The target is a ChrR-like cupin domain-containing protein from Rhodospirillales.

Target sequence: MSITHHPTEATVLDHAAGRMHAATGAVVAAHLQACPQCRALARMGEAIGGSLLEALTPEAMAPDALAVAMALLDRPAPVPPAPPPPALLDGVELPRVVQRLAQRRGGLGRWRWLAPGIQRISLLPEPGARRDGTVLYLLKIAPGTAIPEHGHHGHEMVCVLAGSFTDALGQFRPGDLAETGPEVEHTPVADAGTSCICLSATDAPLRFRSRAARLMQSVMGY

Starting minibinder: MKSLVEQLMEYAKKQLEERGFGEVVSLDNFKVMKDGVYAQFRIYDVNGEERQLVIFIPKEELKS

The predicted pose of the binder on its target:
Amino acid sequence: MSITHHPTEATVLDHAAGRMHAATGAVVAAHLQACPQCRALARMGEAIGGSLLEALTPEAMAPDALAVAMALLDRPAPVPPAPPPPALLDGVELPRVVQRLAQRRGGLGRWRWLAPGIQRISLLPEPGARRDGTVLYLLKIAPGTAIPEHGHHGHEMVCVLAGSFTDALGQFRPGDLAETGPEVEHTPVADAGTSCICLSATDAPLRFRSRAARLMQSVMGY
Amino acid sequence: MKSLVEQLMEYAKKQLEERGFGEVVSLDNFKVMKDGVYAQFRIYDVNGEERQLVIFIPKEELKS
């Protein structure tokens, strides 16, 4: 099945240069797991980065650069890490990036209601950690549910893991990635049938309207 | 207390693995610049394939 919605080329190249925030980087990584076209573009960006590194003239050589190089040659090669075992959530195979996050924090937690028809599992920041302006979560959207406008000024990235949703740009199926800016006027609607499960990231803080929600956001570090 | 290589590896594991690039395997090259270090890391990505990424590590993240 072909992937029909991709991140922009600029987004893929930022990912390949290691310049992306952890939350948006995770969503792009999930897409790259499913999309050979974007993997190829990412590898091209990585090759360009390597060529530019080789061309750099250092401002100063590290005084111990030779000793460091010799120590690296003498070190045992690192053992390649085993891939994480497959993990299911509601019968849906999770992308490896999510599986690694789950391993690091000892699990994913439980679905919690965000709004009518919308459940969430927060992934980043980890529980108890200070928010750094990046939020990553899993969403489960009941069939026919429209997602209200977030009211945030940053960009949002969404990768579909199961089911589908439709907006003015078309239908997004498993592996598809949607990038939306604050100018987006259309509300995506989960299609009929099964729930839409997706991995979502925002590179700006969520803004809540109520005083109670704003207090919760400050305490919880959203 | 930590060597430059150890600091670069620690930074990369935190930043690249948290950004979903995969598992950092090794530091393959680096060049020290006035404001930091350009460093090339080998990783195993989400598909188990080796990739090489170059990132910039500001000197503020490193201890002299």

Every structure and binding effect below was predicted by computer, and none was measured.

## Mutant 1: M9F and Y44W

Binder M9 had no stable contact with the target, while Y44 lay against target P80 and P81. Introduced together, M9F and Y44W produced a predicted gain in binding, and this mutant became the incumbent.

F9 grazed target R75. W44 kept the proline contacts, reached target V79 and hydrogen-bonded to its backbone. Binder Q15, V46 and E50 also gained hydrogen bonds. A larger ring plausibly suits this proline-rich loop, but neither substitution was tested alone.

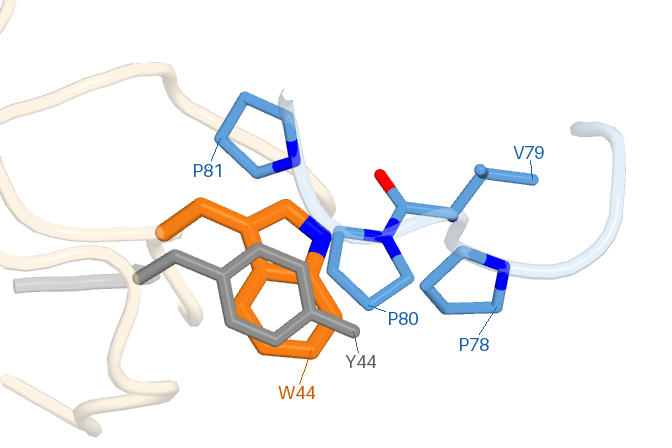
Y44W beside target P78, V79, P80 and P81, with the old side chain gray, the new one orange and target residues blue. Here and below, any dashes link polar atoms that lie close in one sampled model; the text goes by what most predictions agree on, which may be fewer bonds.

## Mutant 2: Q52R

Binder Q52, on the third strand, only brushed target E46. With Q52R, binding was expected to increase relative to the incumbent, so the substitution was carried forward.

R52 made the same marginal contact. A positive charge near a glutamate could help at a distance, but no salt bridge appeared, and the contacts did not explain the gain.

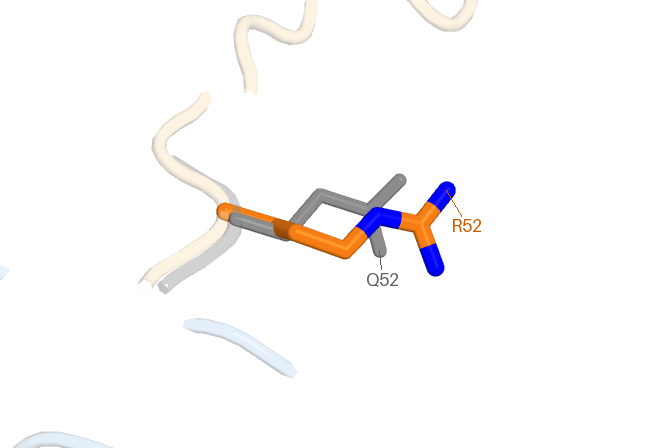
Q52R, with no target residue close enough to be drawn.

## Mutant 3: L16N and F21Y

Binder L16 grazed target G18, and F21 rested on target H15, G18 and M20. In simulations, the L16N/F21Y mutant bound far less favorably than the incumbent.

Y21 kept those contacts and added hydrogen bonds to the backbone of target R19 and M20. N16 had no lasting contact, and the bond to target G18 passed from binder Q15 to binder R19. Burying a hydroxyl may have been costly, or asparagine may have weakened the binder's helix.

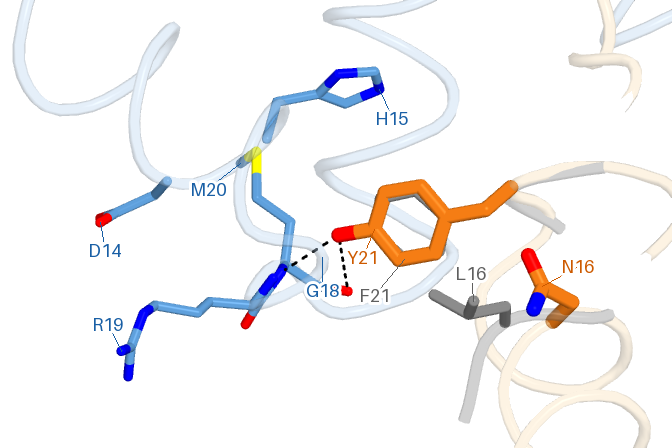
F21Y and L16N near target D14, H15, G18, R19 and M20.

## Mutant 4: Q40R

Binder Q40, on the second strand, lightly touched target G50 and L53. Carrying Q40R, the binder was predicted to attach about as firmly as before, and the incumbent stayed.

R40 settled against target G50 without forming a salt bridge. The site apparently had room for a long cationic side chain but offered little in return.

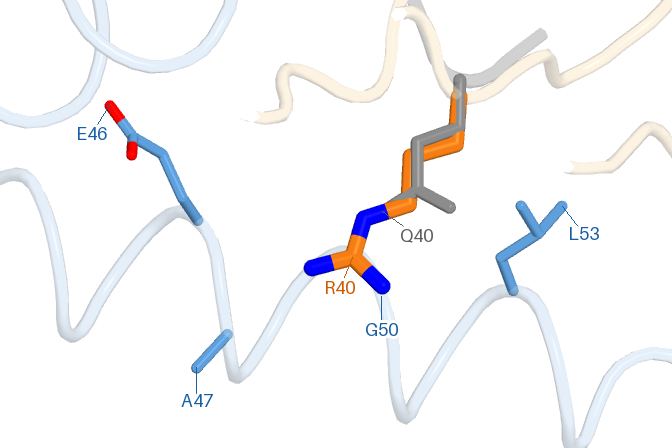
Q40R with target E46, A47, G50 and L53.

## Mutant 5: V25A

Binder V25 sat against target P78. The computed binding outlook for V25A was likely neutral, and the substitution was not kept.

A25 still reached the proline, which suggests that a methyl group was enough for this contact.

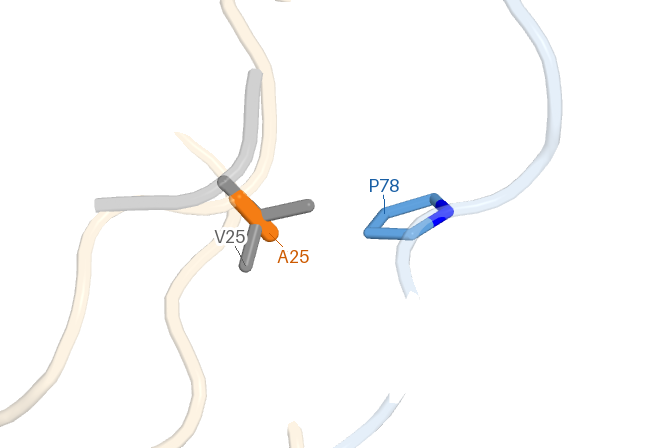
V25A next to target P78.

## Mutant 6: N29Y

Binder N29, on the first strand, leaned on target L53. With N29Y made, the binder was predicted to bind much worse than the incumbent.

The complex could not be modelled reliably, so there were no new contacts to read. Tyrosine may have been too bulky for a spot so close to the target helix.

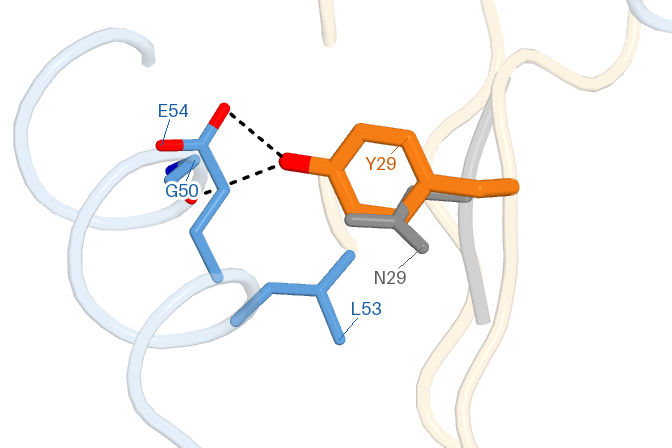
N29Y with target G50, L53 and E54.

## Mutant 7: R19Y and Y38F

Binder R19 contacted target A22, and Y38 contacted target L56. Introduced into the incumbent, R19Y and Y38F produced a predicted loss in binding.

Both contacts survived, and Y19 added a hydrogen bond to target R130. However, binder M33 lost touch with target T57, and binder V46 lost its backbone hydrogen bond to target R100. Those losses may have outweighed the new bond, though either substitution could have caused them.

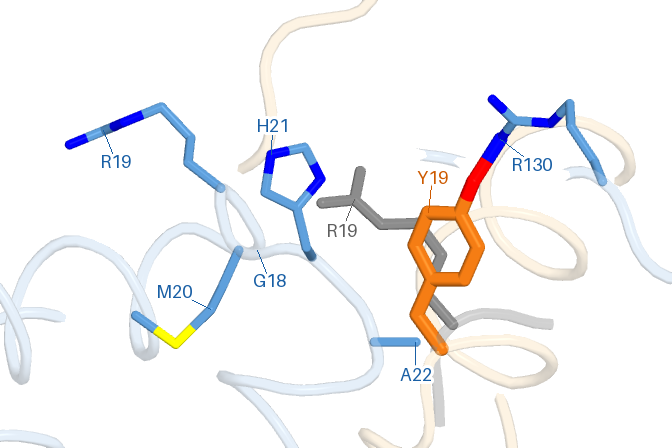
R19Y among target G18, R19, M20, H21, A22 and R130.

## Mutant 8: E50P

Binder E50 made only glancing contact with target R43. With E50P, binding was expected to stay roughly level, and the incumbent was retained.

P50 skimmed the same arginine. Since both the charge and the backbone NH were dispensable, this position probably contributed little.

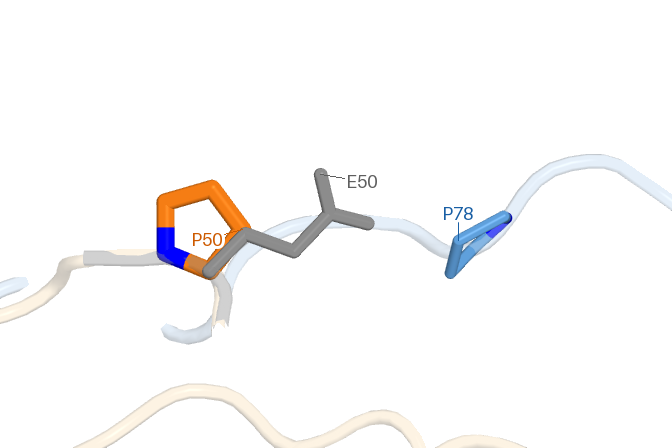
E50P with target P78.

## Mutant 9: R51L

Binder R51 lay against target E46 and formed a salt bridge with it. In simulations, the R51L mutant bound far less favorably than the incumbent.

No trustworthy binding mode emerged. Leucine cannot pair with a carboxylate, so the likeliest explanation was that the salt bridge had helped anchor the third strand.

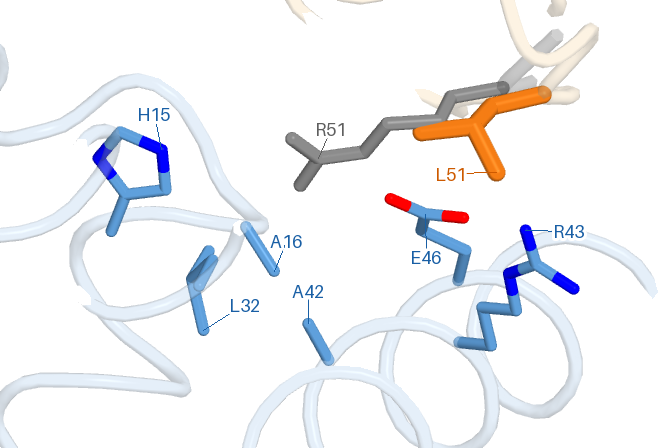
R51L with target H15, A16, L32, A42, R43 and E46.

## Mutant 10: Q40E

Binder Q40 was still in light contact with target G50 and L53. Carrying Q40E, the binder was predicted to attach much less firmly.

Its placement on the target became uncertain. Glutamate is about the size of glutamine, and the larger arginine had been tolerated, so charge was the main suspect. The target helix here carries E46 and E54, which could repel another acid.

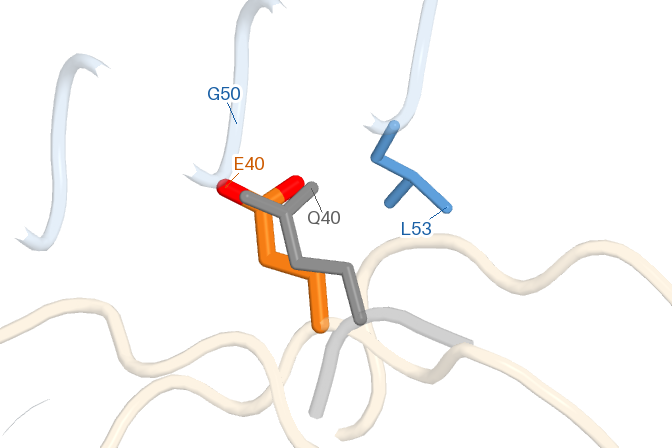
Q40E facing target G50 and L53.

## Mutant 11: M33W and W44Y

Binder M33 lay along target L56, T57 and P58, while W44 covered target P80 and P81. The computed binding outlook for M33W with the reversion W44Y was likely negative, so the incumbent stayed.

Both new residues touched the same partners as the old ones, leaving the drop unexplained. It was consistent with a preference for tryptophan at 44, but a poorly fitting W33 could equally account for it.

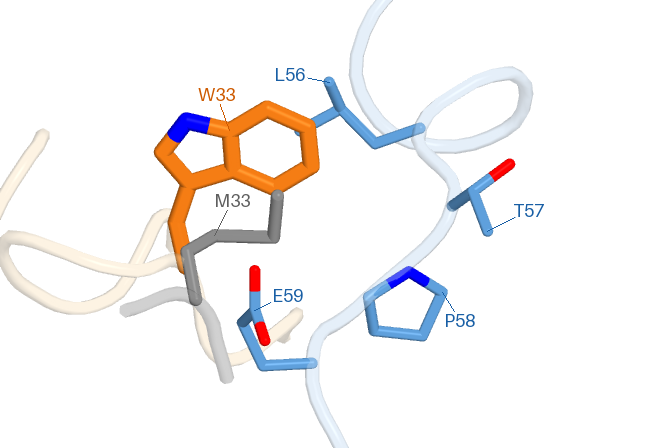
M33W alongside target L56, T57, P58 and E59.

## Mutant 12: R19L

Binder R19, in the loop after the helix, rested against target A22. With R19L alone, the binder was predicted to bind far worse.

L19 moved onto target H15, G18 and M20 and made a backbone hydrogen bond to H15. Binder F21 lost target G18 and M20, binder V46 lost target V97, and binder E18 took over the A22 contact. Leucine seemed to compete for the phenylalanine's patch, rearranging the loop.

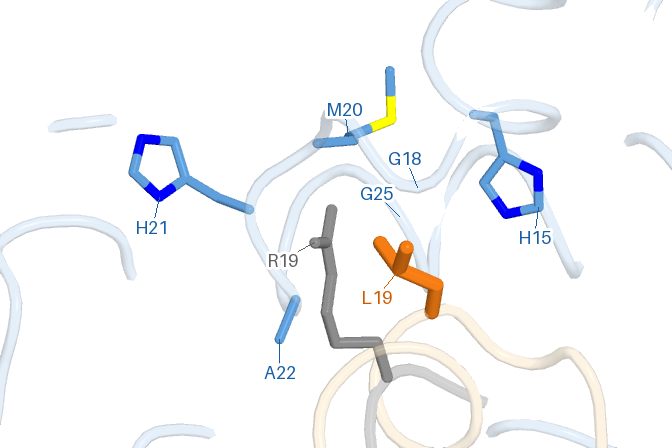
R19L, with the old binder laid onto the new pose, near target H15, G18, M20, H21, A22 and G25.

## Mutant 13: K34Y and Q40M

Binder K34 lay against target E59, and Q40 brushed target G50 and L53. Added to the incumbent, K34Y and Q40M produced a predicted loss in binding.

M40 made closer contact with target L53, but Y34 only skimmed E59, and binder Q15 lost its hydrogen bond to target G18. Removing a lysine beside a glutamate may have hurt, although the two effects could not be separated.

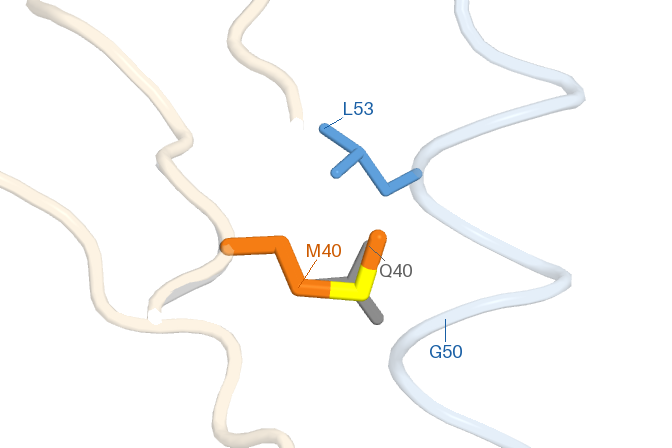
Q40M facing target G50 and L53.

## Mutant 14: F21P

The ring of binder F21 covered target H15, G18 and M20. With F21P, binding was expected to fall sharply relative to the incumbent.

P21 left that patch and merely grazed target R100, which lost its hydrogen bond to the backbone of binder V46. Proline both removes the aromatic surface and constrains the backbone, and either could have displaced the loop.

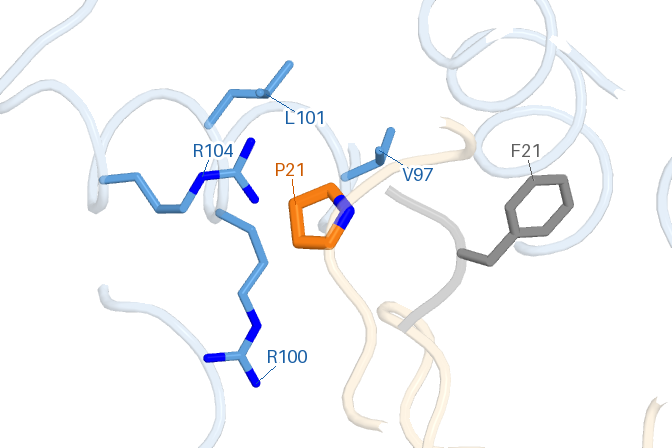
F21P, with the old binder laid onto the new pose, near target V97, R100, L101 and R104.

## Mutant 15: N47D

Binder N47 hydrogen-bonded to the backbone of target A29, touched target Q33 and bonded to target R96 through its own backbone. In simulations, the N47D mutant bound much less favorably than the incumbent.

D47 formed a salt bridge with R96 but gave up A29 and Q33. Binder D45 paired with target R43, while binder R51 came uncomfortably close to that same arginine and binder E49 lost a salt bridge to target R39. Aspartate cannot donate a hydrogen bond as the amide does, which probably let the loop slip.

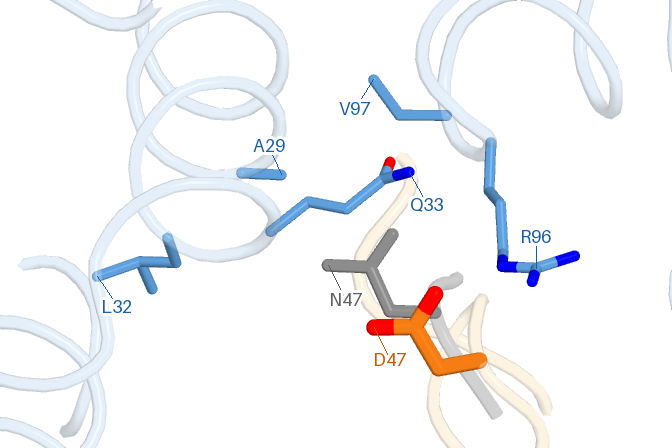
N47D with target A29, L32, Q33, R96 and V97.

## Mutant 16: G20L

Binder G20, between R19 and F21, had no persistent contact with the target. Carrying G20L, the binder was predicted to attach more firmly, and this mutant became the incumbent.

L20 nestled against target V97, L101 and R104. The backbone of binder E18 gained a hydrogen bond to R104, while that of binder V46 lost its bond to target R100. Leucine likely helped by covering an unused hydrophobic patch, with F21 still in place.

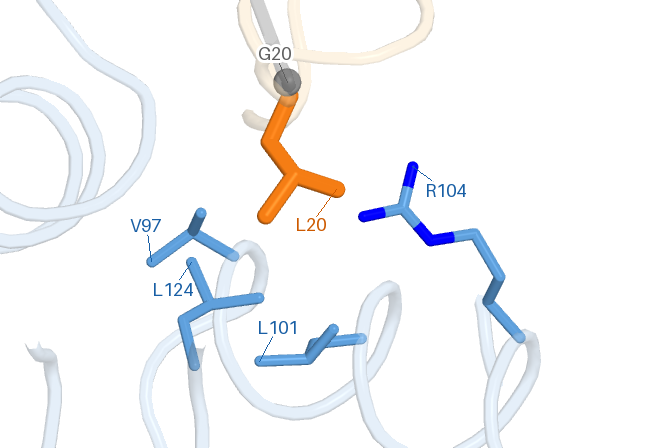
G20L beside target V97, L101, R104 and L124.

## Mutant 17: N47A

In the new incumbent, binder N47 still hydrogen-bonded to the backbone of target A29 and touched target Q33. The computed binding outlook for N47A was strongly negative, and it was not kept.

A47 made only a backbone hydrogen bond to target R96. Binder L20 shifted from target V97 toward H15, and binder Q15 and E18 lost their hydrogen bonds. Aspartate and alanine both dropped the A29 bond, suggesting that the amide helped hold this region in register.

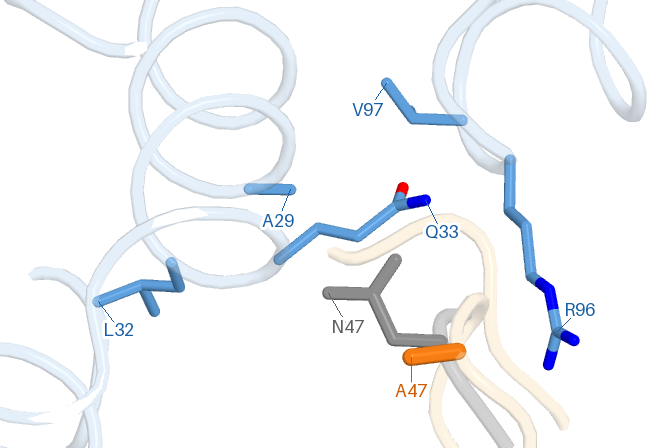
N47A with target A29, L32, Q33, R96 and V97.

## What the predictions favor

The best design was mutant 16, which carried M9F, G20L, Y44W and Q52R and was predicted to bind far better than the starting binder.

Final sequence: MKSLVEQLFEYAKKQLEERLFGEVVSLDNFKVMKDGVYAQFRIWDVNGEERRLVIFIPKEELKS

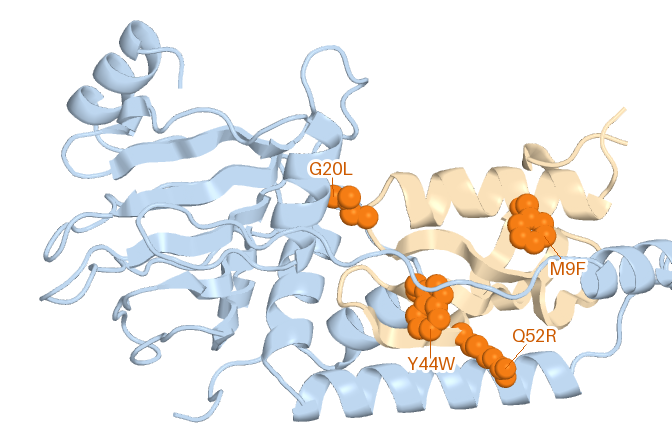
The final complex, with the target pale blue, the binder pale orange and side chains that differ from the start as orange spheres.

The predictions favor a binder loop with arginine at 19 beside target A22, leucine at 20 on target V97, L101 and R104, and phenylalanine at 21 over target H15, G18 and M20. On the strands and their turn, they favor a compact asparagine at 29 against target L53, an amide at 47 for the backbone of target A29, and arginine at 51 for target E46.

Binder R52 helped for unclear reasons, and F9 and W44 were supported only as a pair. Binder K31 and V32 hydrogen-bonded to the backbone of the target stretch from L53 to E59, but were never varied. Positions 25 and 50 tolerated alanine and proline respectively, and 40 accepted arginine.

The changes to avoid in the binder are an acid at 40 or 47, alanine at 47, a bulky ring at 29, leucine at 19 or 51, and proline at 21. In these models, a new hydrogen bond or salt bridge was no guarantee of improvement when existing contacts were displaced.